Side-chain changes in an antibody Fv modelled against YybR

An arginine near the end of a helix stood out in the site on the putative HTH-type transcriptional regulator YybR, because both chains of the starting Fv converged on it. Every structure and effect here was predicted by computer, with nothing measured in a laboratory.

Target sequence: MKPNTDIICVKSLKKIMEIFGGKWSFLIMGELHDGAKRFNEMNRNLGISTKALSDALKSLEANGIITRTVYPTSPVTVEYSLTEKGRDFEQVFIEMRNWGMKWLKNDI

Starting Fv: VH: QVQLVQSGAEVKKPGSSVKVSCKASGGSTTFFIYSISWVRQAPGQGLEWMGGIDGFFGTTNYAQKFQGRVTITADESTSTAYMELSSLRSEDTAVYYCARVNLRGVIIVWGQGTTVTVSS VL: DIQMTQSPSSVSTSVGDRVTITCRASQDIDDWLAWYQQKPGKAPKLLIYDADRLDSGVPSRFSGSGSGTDFTLTISTLQPEDFATYYCQQSKELPYTFGGGTKVDIK

Numbering ran sequentially along each chain; residues marked heavy or light belonged to the binder, and all others to the target. Initially, that arginine, Arg44, formed a salt bridge with light Asp55 and met light Tyr49 and heavy CDR-H3. CDR-H1 lay over Gly30, Glu31 and Asp34, while CDR-H2 reached Arg97 and Gly100. Each step was made on, and compared with, the best design so far, called the incumbent.

Step 1. Heavy T29W and F57Y were expected to make little difference. In CDR-H1, heavy Trp29 replaced a threonine without lasting contacts, hydrogen-bonded to His33 and Glu90, and rested against Phe93 and Ile94. However, heavy Tyr57 in CDR-H2 kept Ile108 but lost Gly100, and heavy Ser28 stopped packing against Asp34. Gains and losses may have cancelled, and the starting design remained the incumbent.

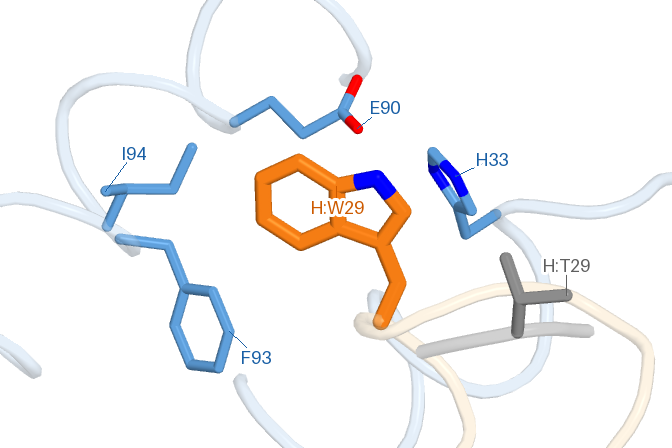
Heavy T29W with target His33, Glu90, Phe93 and Ile94, the old binder overlaid on the new pose (old side chain gray, new orange, target blue). Each close-up shows one of several predicted models, with close polar atoms joined by dashes; the discussion ignores those that don't recur across predictions.

Step 2. Heavy R104D was expected to hurt greatly. The CDR-H3 arginine had lain against Gly47 in a target loop, and the variant could not be placed reliably. No salt bridge was at stake, so the contacts did not reveal whether lost reach or reversed charge mattered more.

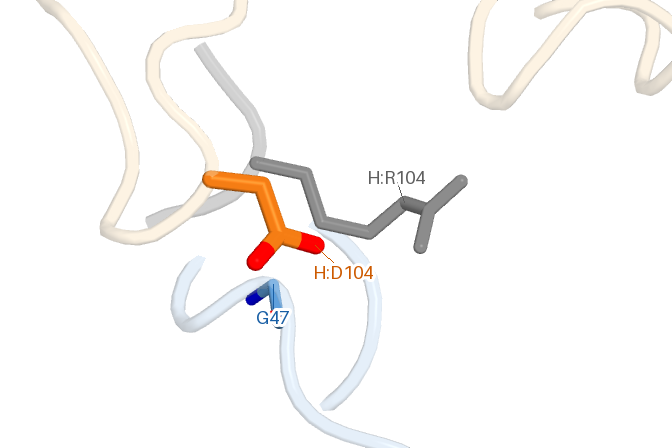
Heavy R104D with target Gly47.

Step 3. Heavy T30S and S35I left expected binding about level and were not kept. Heavy Thr30 had grazed Gly30 and His33, whereas serine grazed only His33. Heavy position 35 stayed out of contact, and heavy Ser28 lost its packing against Asp34 at little apparent cost.

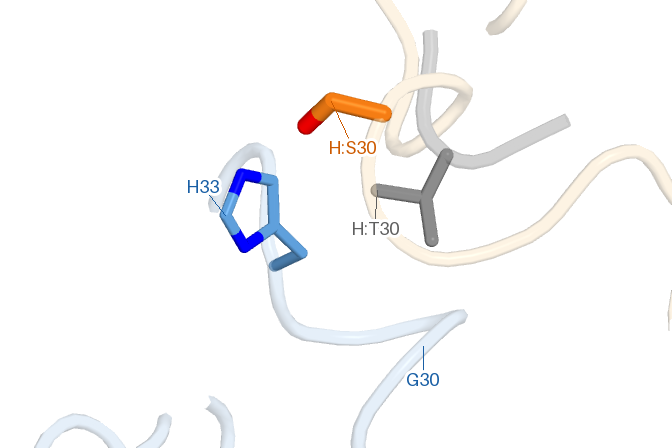
Heavy T30S with target Gly30 and His33.

Step 4. Heavy N102P and L103P with light D55K gave what was expected to be a far weaker binder, with no dependable pose. Heavy Asn102 had hydrogen-bonded to the Arg44 backbone, and heavy Leu103 had paired its backbone with that of Leu46. Proline restricts a loop and lacks an amide hydrogen, while lysine put a positive charge where light Asp55 had attracted Arg44. Any of these could have contributed.

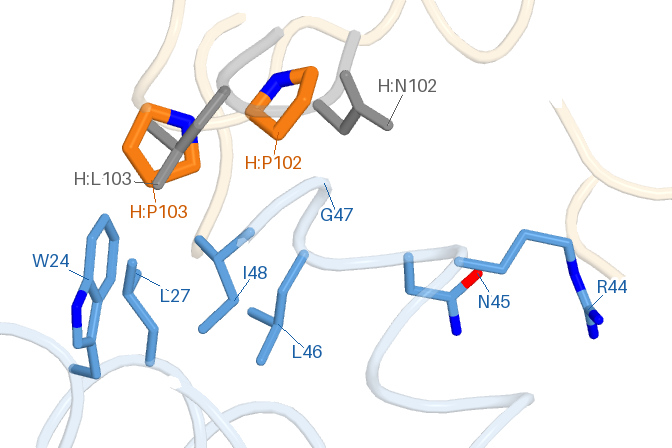
Heavy N102P and L103P with target residues including Trp24, Arg44, Leu46 and Gly47.

Step 5. Heavy T29W and G58L were expected to help, and the variant became the incumbent. Unlike the threonine, heavy Trp29 nestled among Phe26, Met29, Gly30, His33, Phe89, Glu90 and Phe93 and hydrogen-bonded to the Phe26 backbone. An indole plausibly suited this partly aromatic surface between helices. Heavy Leu58 only brushed Arg97 and Lys105, as glycine had brushed Lys105, while heavy Gly27 and Thr30 gained hydrogen bonds to Asp34. The tryptophan had sat differently in step 1, and neither change could be credited alone.

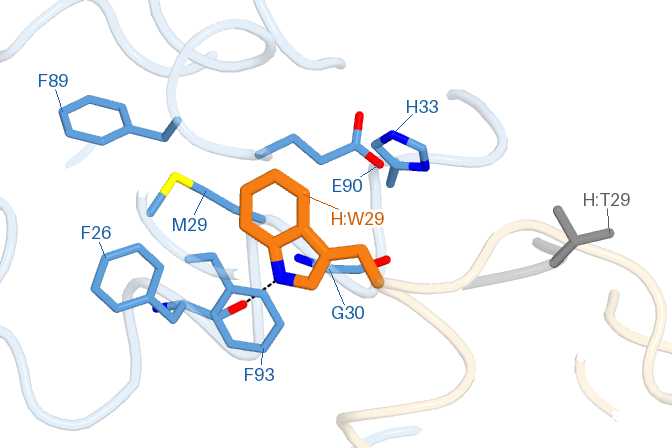
Heavy T29W with target residues including Phe26, Met29, Phe89 and Phe93, the old binder overlaid on the new pose.

Step 6. Heavy N102S, L103F and R104F were expected to weaken binding severely. The original CDR-H3 residues had held the Arg44 and Leu46 backbones and covered Gly47; afterwards, no trustworthy arrangement emerged. Serine may have been too short for the asparagine's hydrogen bond, or the rings too bulky for this close approach.

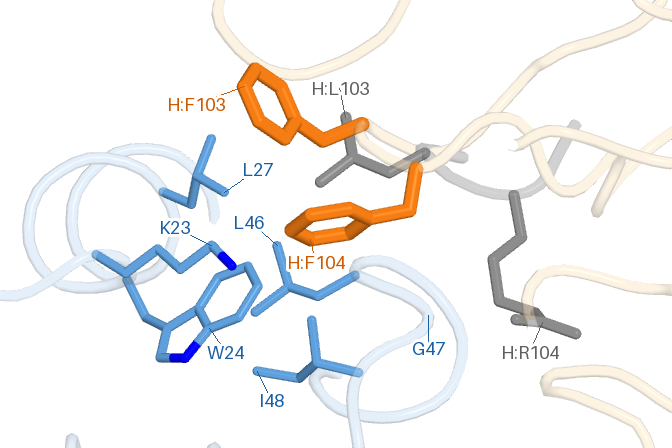
Heavy L103F and R104F with target residues including Trp24, Leu46 and Gly47.

Step 7. With heavy G26S, T30S and F57Y, the Fv was expected to be a stronger binder, and all were carried forward. Heavy Ser26, like the glycine, only skimmed Asp34. Heavy Ser30 kept the hydrogen bond to Asp34 but lost that to Gly30. Heavy Tyr57 gave up Leu104 and Ile108, stayed against Gly100, Met101 and Lys105, and added hydrogen bonds to the Gly100 backbone and, through its own backbone, to Lys105. These polar contacts may have helped, although F57Y was not isolated and had been part of a neutral pair in step 1.

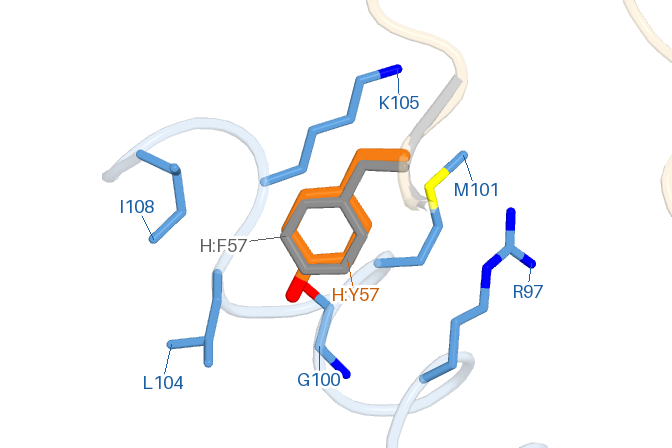
Heavy F57Y with target Arg97, Gly100, Met101, Leu104, Lys105 and Ile108.

Step 8. Heavy I33A and Y34K with light Y49R were expected to hurt badly. Heavy Ile33 had packed against Leu27 and Gly30, but alanine scarcely reached Leu27. Heavy Lys34 traded the tyrosine's hydrogen bonds to Glu31 and the Asn45 backbone for a salt bridge with Asp34. Light Arg49 kept Arg44 and added a hydrogen bond to Asn43, while heavy Trp29 lost Phe89 and its bond to Phe26. New polar contacts apparently could not offset a loosened CDR-H1.

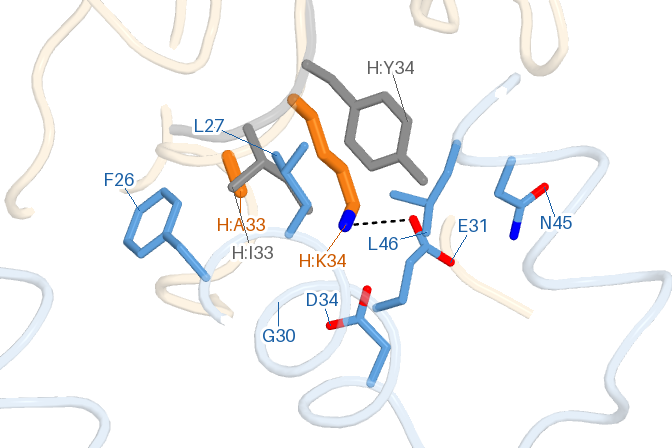
Heavy I33A and Y34K with target residues including Leu27, Gly30, Glu31, Asp34 and Asn45.

Step 9. Heavy S35T was expected to be neutral and was set aside. Neither side chain engaged the target. Nearby, heavy Arg100 gained a salt bridge with Glu31 as heavy Trp29 and Tyr34 lost hydrogen bonds, suggesting alternative arrangements of similar worth.

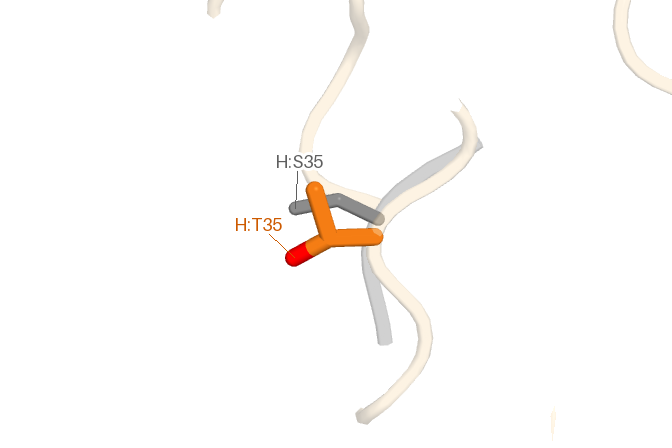
Heavy S35T, with no target residue near enough to draw.

Step 10. Heavy W29H and L103Y with light D55W yielded a much weaker expected binder, and the pose shifted. The smaller, more polar heavy His29 merely grazed His33, abandoning the surface that tryptophan had covered. Heavy Tyr103 kept the backbone bond to Leu46 but moved from Trp24 to Lys23 and Leu27. Light Trp55 lay against Arg44 without the salt bridge. Lost burial and lost charge pairing were both plausible causes.

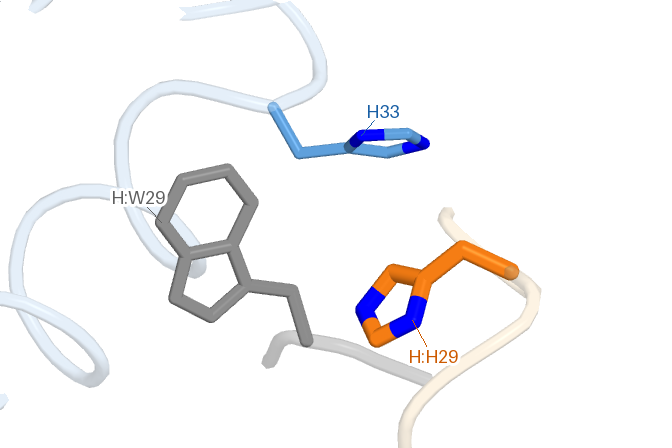
Heavy W29H with target His33, the old binder overlaid on the new pose.

Step 11. Heavy I108E with light R53H and D55W was expected to do great harm, and no reliable complex was obtained. Heavy Ile108 had packed against Arg44 and Asn45, light Arg53 had hydrogen-bonded to Asn43, and light Asp55 had paired with Arg44. Replacing them together probably dismantled the grip around that arginine, despite the new glutamate's complementary charge.

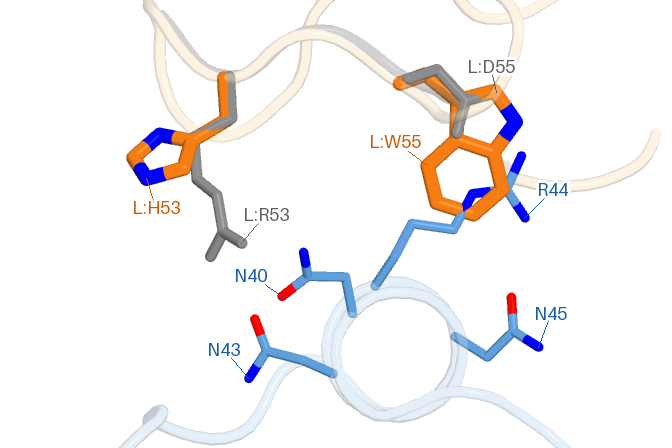
Light R53H and D55W with target Asn40, Asn43, Arg44 and Asn45, the variant overlaid on the earlier pose.

Step 12. Heavy F32L, made alone, was expected to help and entered the incumbent. This CDR-H1 leucine lay against Phe93 and Arg97, just as phenylalanine had, so the contacts did not explain the gain. A smaller, more flexible hydrophobic side chain may simply have fitted the helix better.

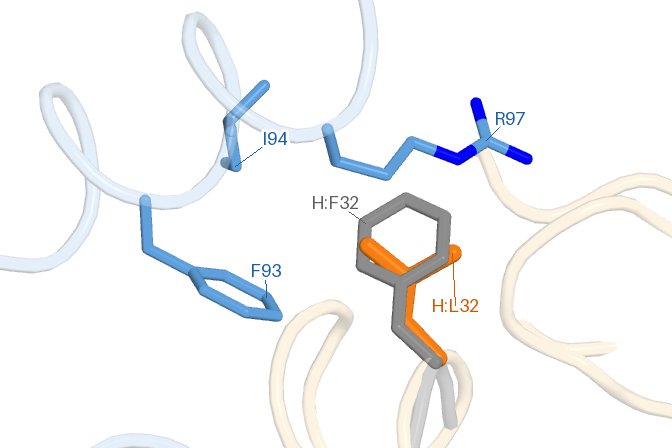
Heavy F32L with target Phe93, Ile94 and Arg97.

Step 13. Heavy Y34W and G55I were expected neither to help nor to hurt, and were dropped. Lacking the hydroxyl, heavy Trp34 lost the bonds to Glu31 and Asn45 and only brushed Glu31. In CDR-H2, heavy Ile55 turned a marginal contact with Arg97 into a backbone hydrogen bond. Heavy Arg100 took up both Glu31 and Asn45, perhaps compensating for the tyrosine.

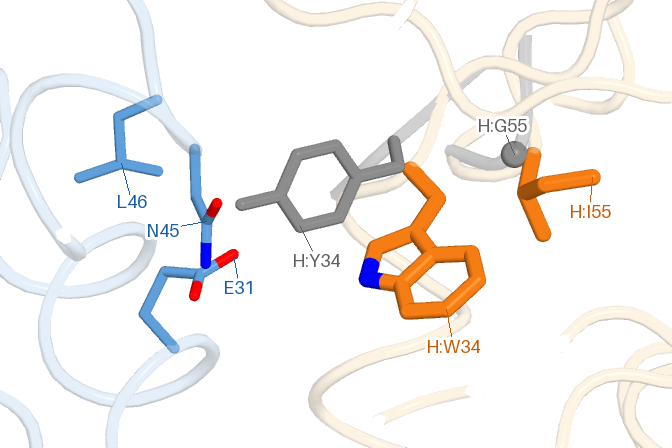
Heavy Y34W and G55I with target Glu31, Asn45 and Leu46.

Step 14. Light W32Y had no appreciable expected effect, and the incumbent stood. Neither ring at this CDR-L1 position made sustained contact with the target, which probably explained the tolerance.

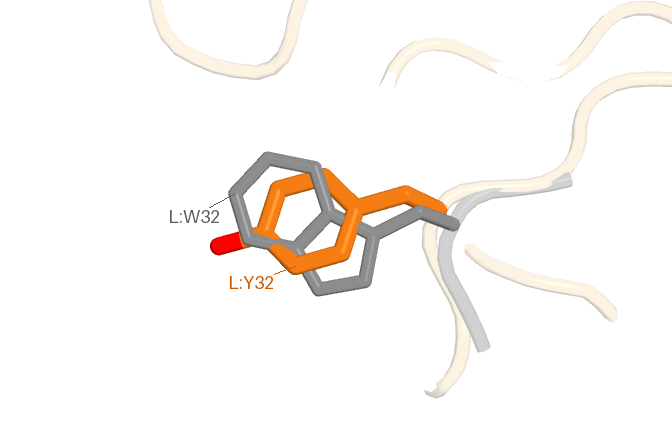
Light W32Y, with no target residue near enough to draw.

Step 15. After light E93S, expected binding was essentially unchanged, and the glutamate was retained. This CDR-L3 position was outside the interface with or without its charge. Heavy Asn102 lost its packing against Gly47, with no evident penalty.

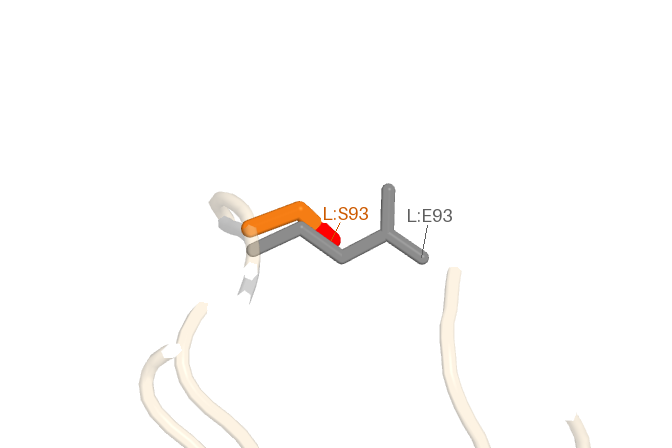
Light E93S, with no target residue within drawing range.

Step 16. Heavy Y34W, G55I and V101I were expected to be neutral together and were not adopted. As in step 13, heavy Arg100 took over the tyrosine's partners, and the heavy Ile55 backbone bonded to Arg97. Heavy position 101 in CDR-H3 made no lasting contact as valine or isoleucine, so the extra carbon seemed immaterial.

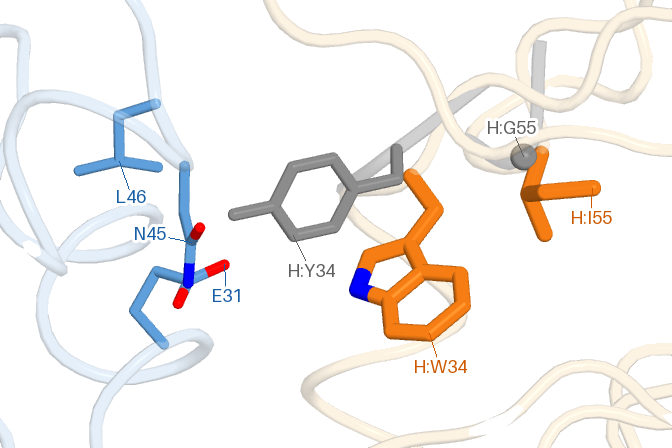
Heavy Y34W and G55I with target Glu31, Asn45 and Leu46.

Step 17. Heavy S26I and G27K with light Y49R were expected to hurt. Heavy Ile26 now packed against Asp34, and heavy Lys27 against His33 and Asp34, keeping the glycine's backbone bond. Light Arg49 again added a bond to Asn43. However, heavy Trp29 lost Phe89 and its bond to Phe26, and heavy Tyr34 its bond to Glu31. Added bulk may have displaced CDR-H1, although light Y49R, shared with step 8, could also have been responsible.

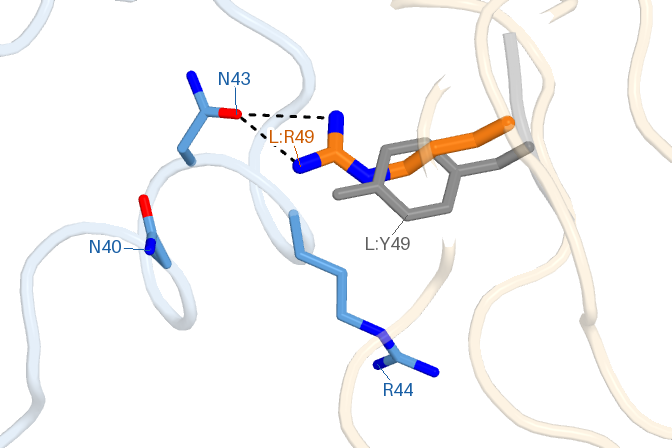
Light Y49R with target Asn40, Asn43 and Arg44.

Step 18. Heavy D54I and light Y96F produced what was expected to be a weaker binder. Neither position, in CDR-H2 and CDR-L3 respectively, steadily touched the target before or after. Heavy Trp29 and Tyr34 lost hydrogen bonds, but the same losses had been tolerated in step 9, so the contacts left this result unexplained.

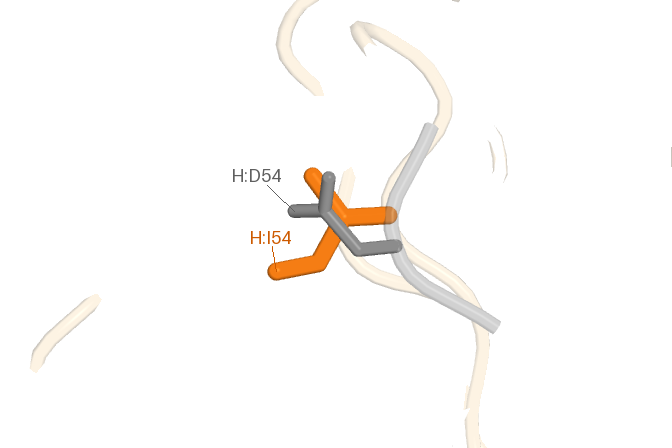
Heavy D54I, with no target residue near enough to draw.

The best design overall came from step 12 and carried heavy G26S, T29W, T30S, F32L, F57Y and G58L, with the light chain unaltered. It was expected to be a far stronger binder than the start, and its interface was predicted with confidence.

Final Fv: VH: QVQLVQSGAEVKKPGSSVKVSCKASSGSWSFLIYSISWVRQAPGQGLEWMGGIDGFYLTTNYAQKFQGRVTITADESTSTAYMELSSLRSEDTAVYYCARVNLRGVIIVWGQGTTVTVSS VL: DIQMTQSPSSVSTSVGDRVTITCRASQDIDDWLAWYQQKPGKAPKLLIYDADRLDSGVPSRFSGSGSGTDFTLTISTLQPEDFATYYCQQSKELPYTFGGGTKVDIK

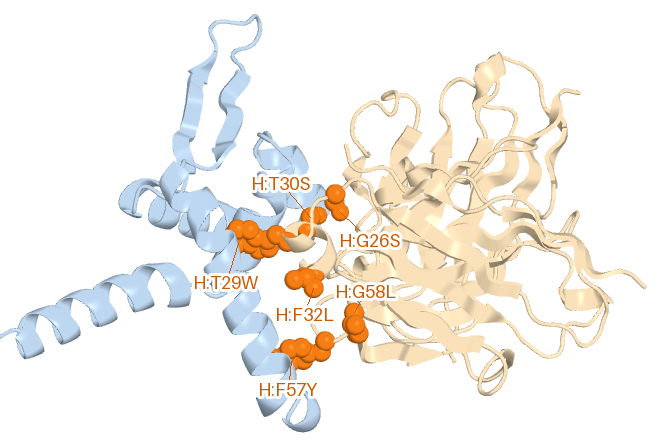
The whole final complex, with the target pale blue, the binder pale orange and side chains that differ from the start as orange spheres.

The predictions favored hydrophobic CDR-H1 side chains against the target's helices: tryptophan at heavy 29, reaching Phe89 and Phe93; leucine over phenylalanine at heavy 32; and isoleucine at heavy 33. Small residues at heavy 27 and 30 supplied hydrogen bonds to Asp34, while heavy 34 accommodated tyrosine or, alongside heavy G55I, tryptophan. In CDR-H2, aromatic heavy Phe56 and Tyr57 combined packing with hydrogen bonds from Arg97 to Lys105, and framework heavy Glu76 paired with Arg97. Of the retained changes, only heavy F32L was tested alone.

From Arg44 to Gly47, the predictions favored the original partners: heavy Asn102, Leu103, Arg104 and Ile108, with light Tyr49, Arg53 and an acidic residue at light 55. They argued most directly against aspartate at heavy 104. Combined changes also cautioned against prolines or added rings at heavy 102 to 104, losing the acid facing Arg44, arginine at light 49, shrinking heavy 29 or 33, enlarging heavy 26 and 27 together, and pairing heavy D54I with light Y96F.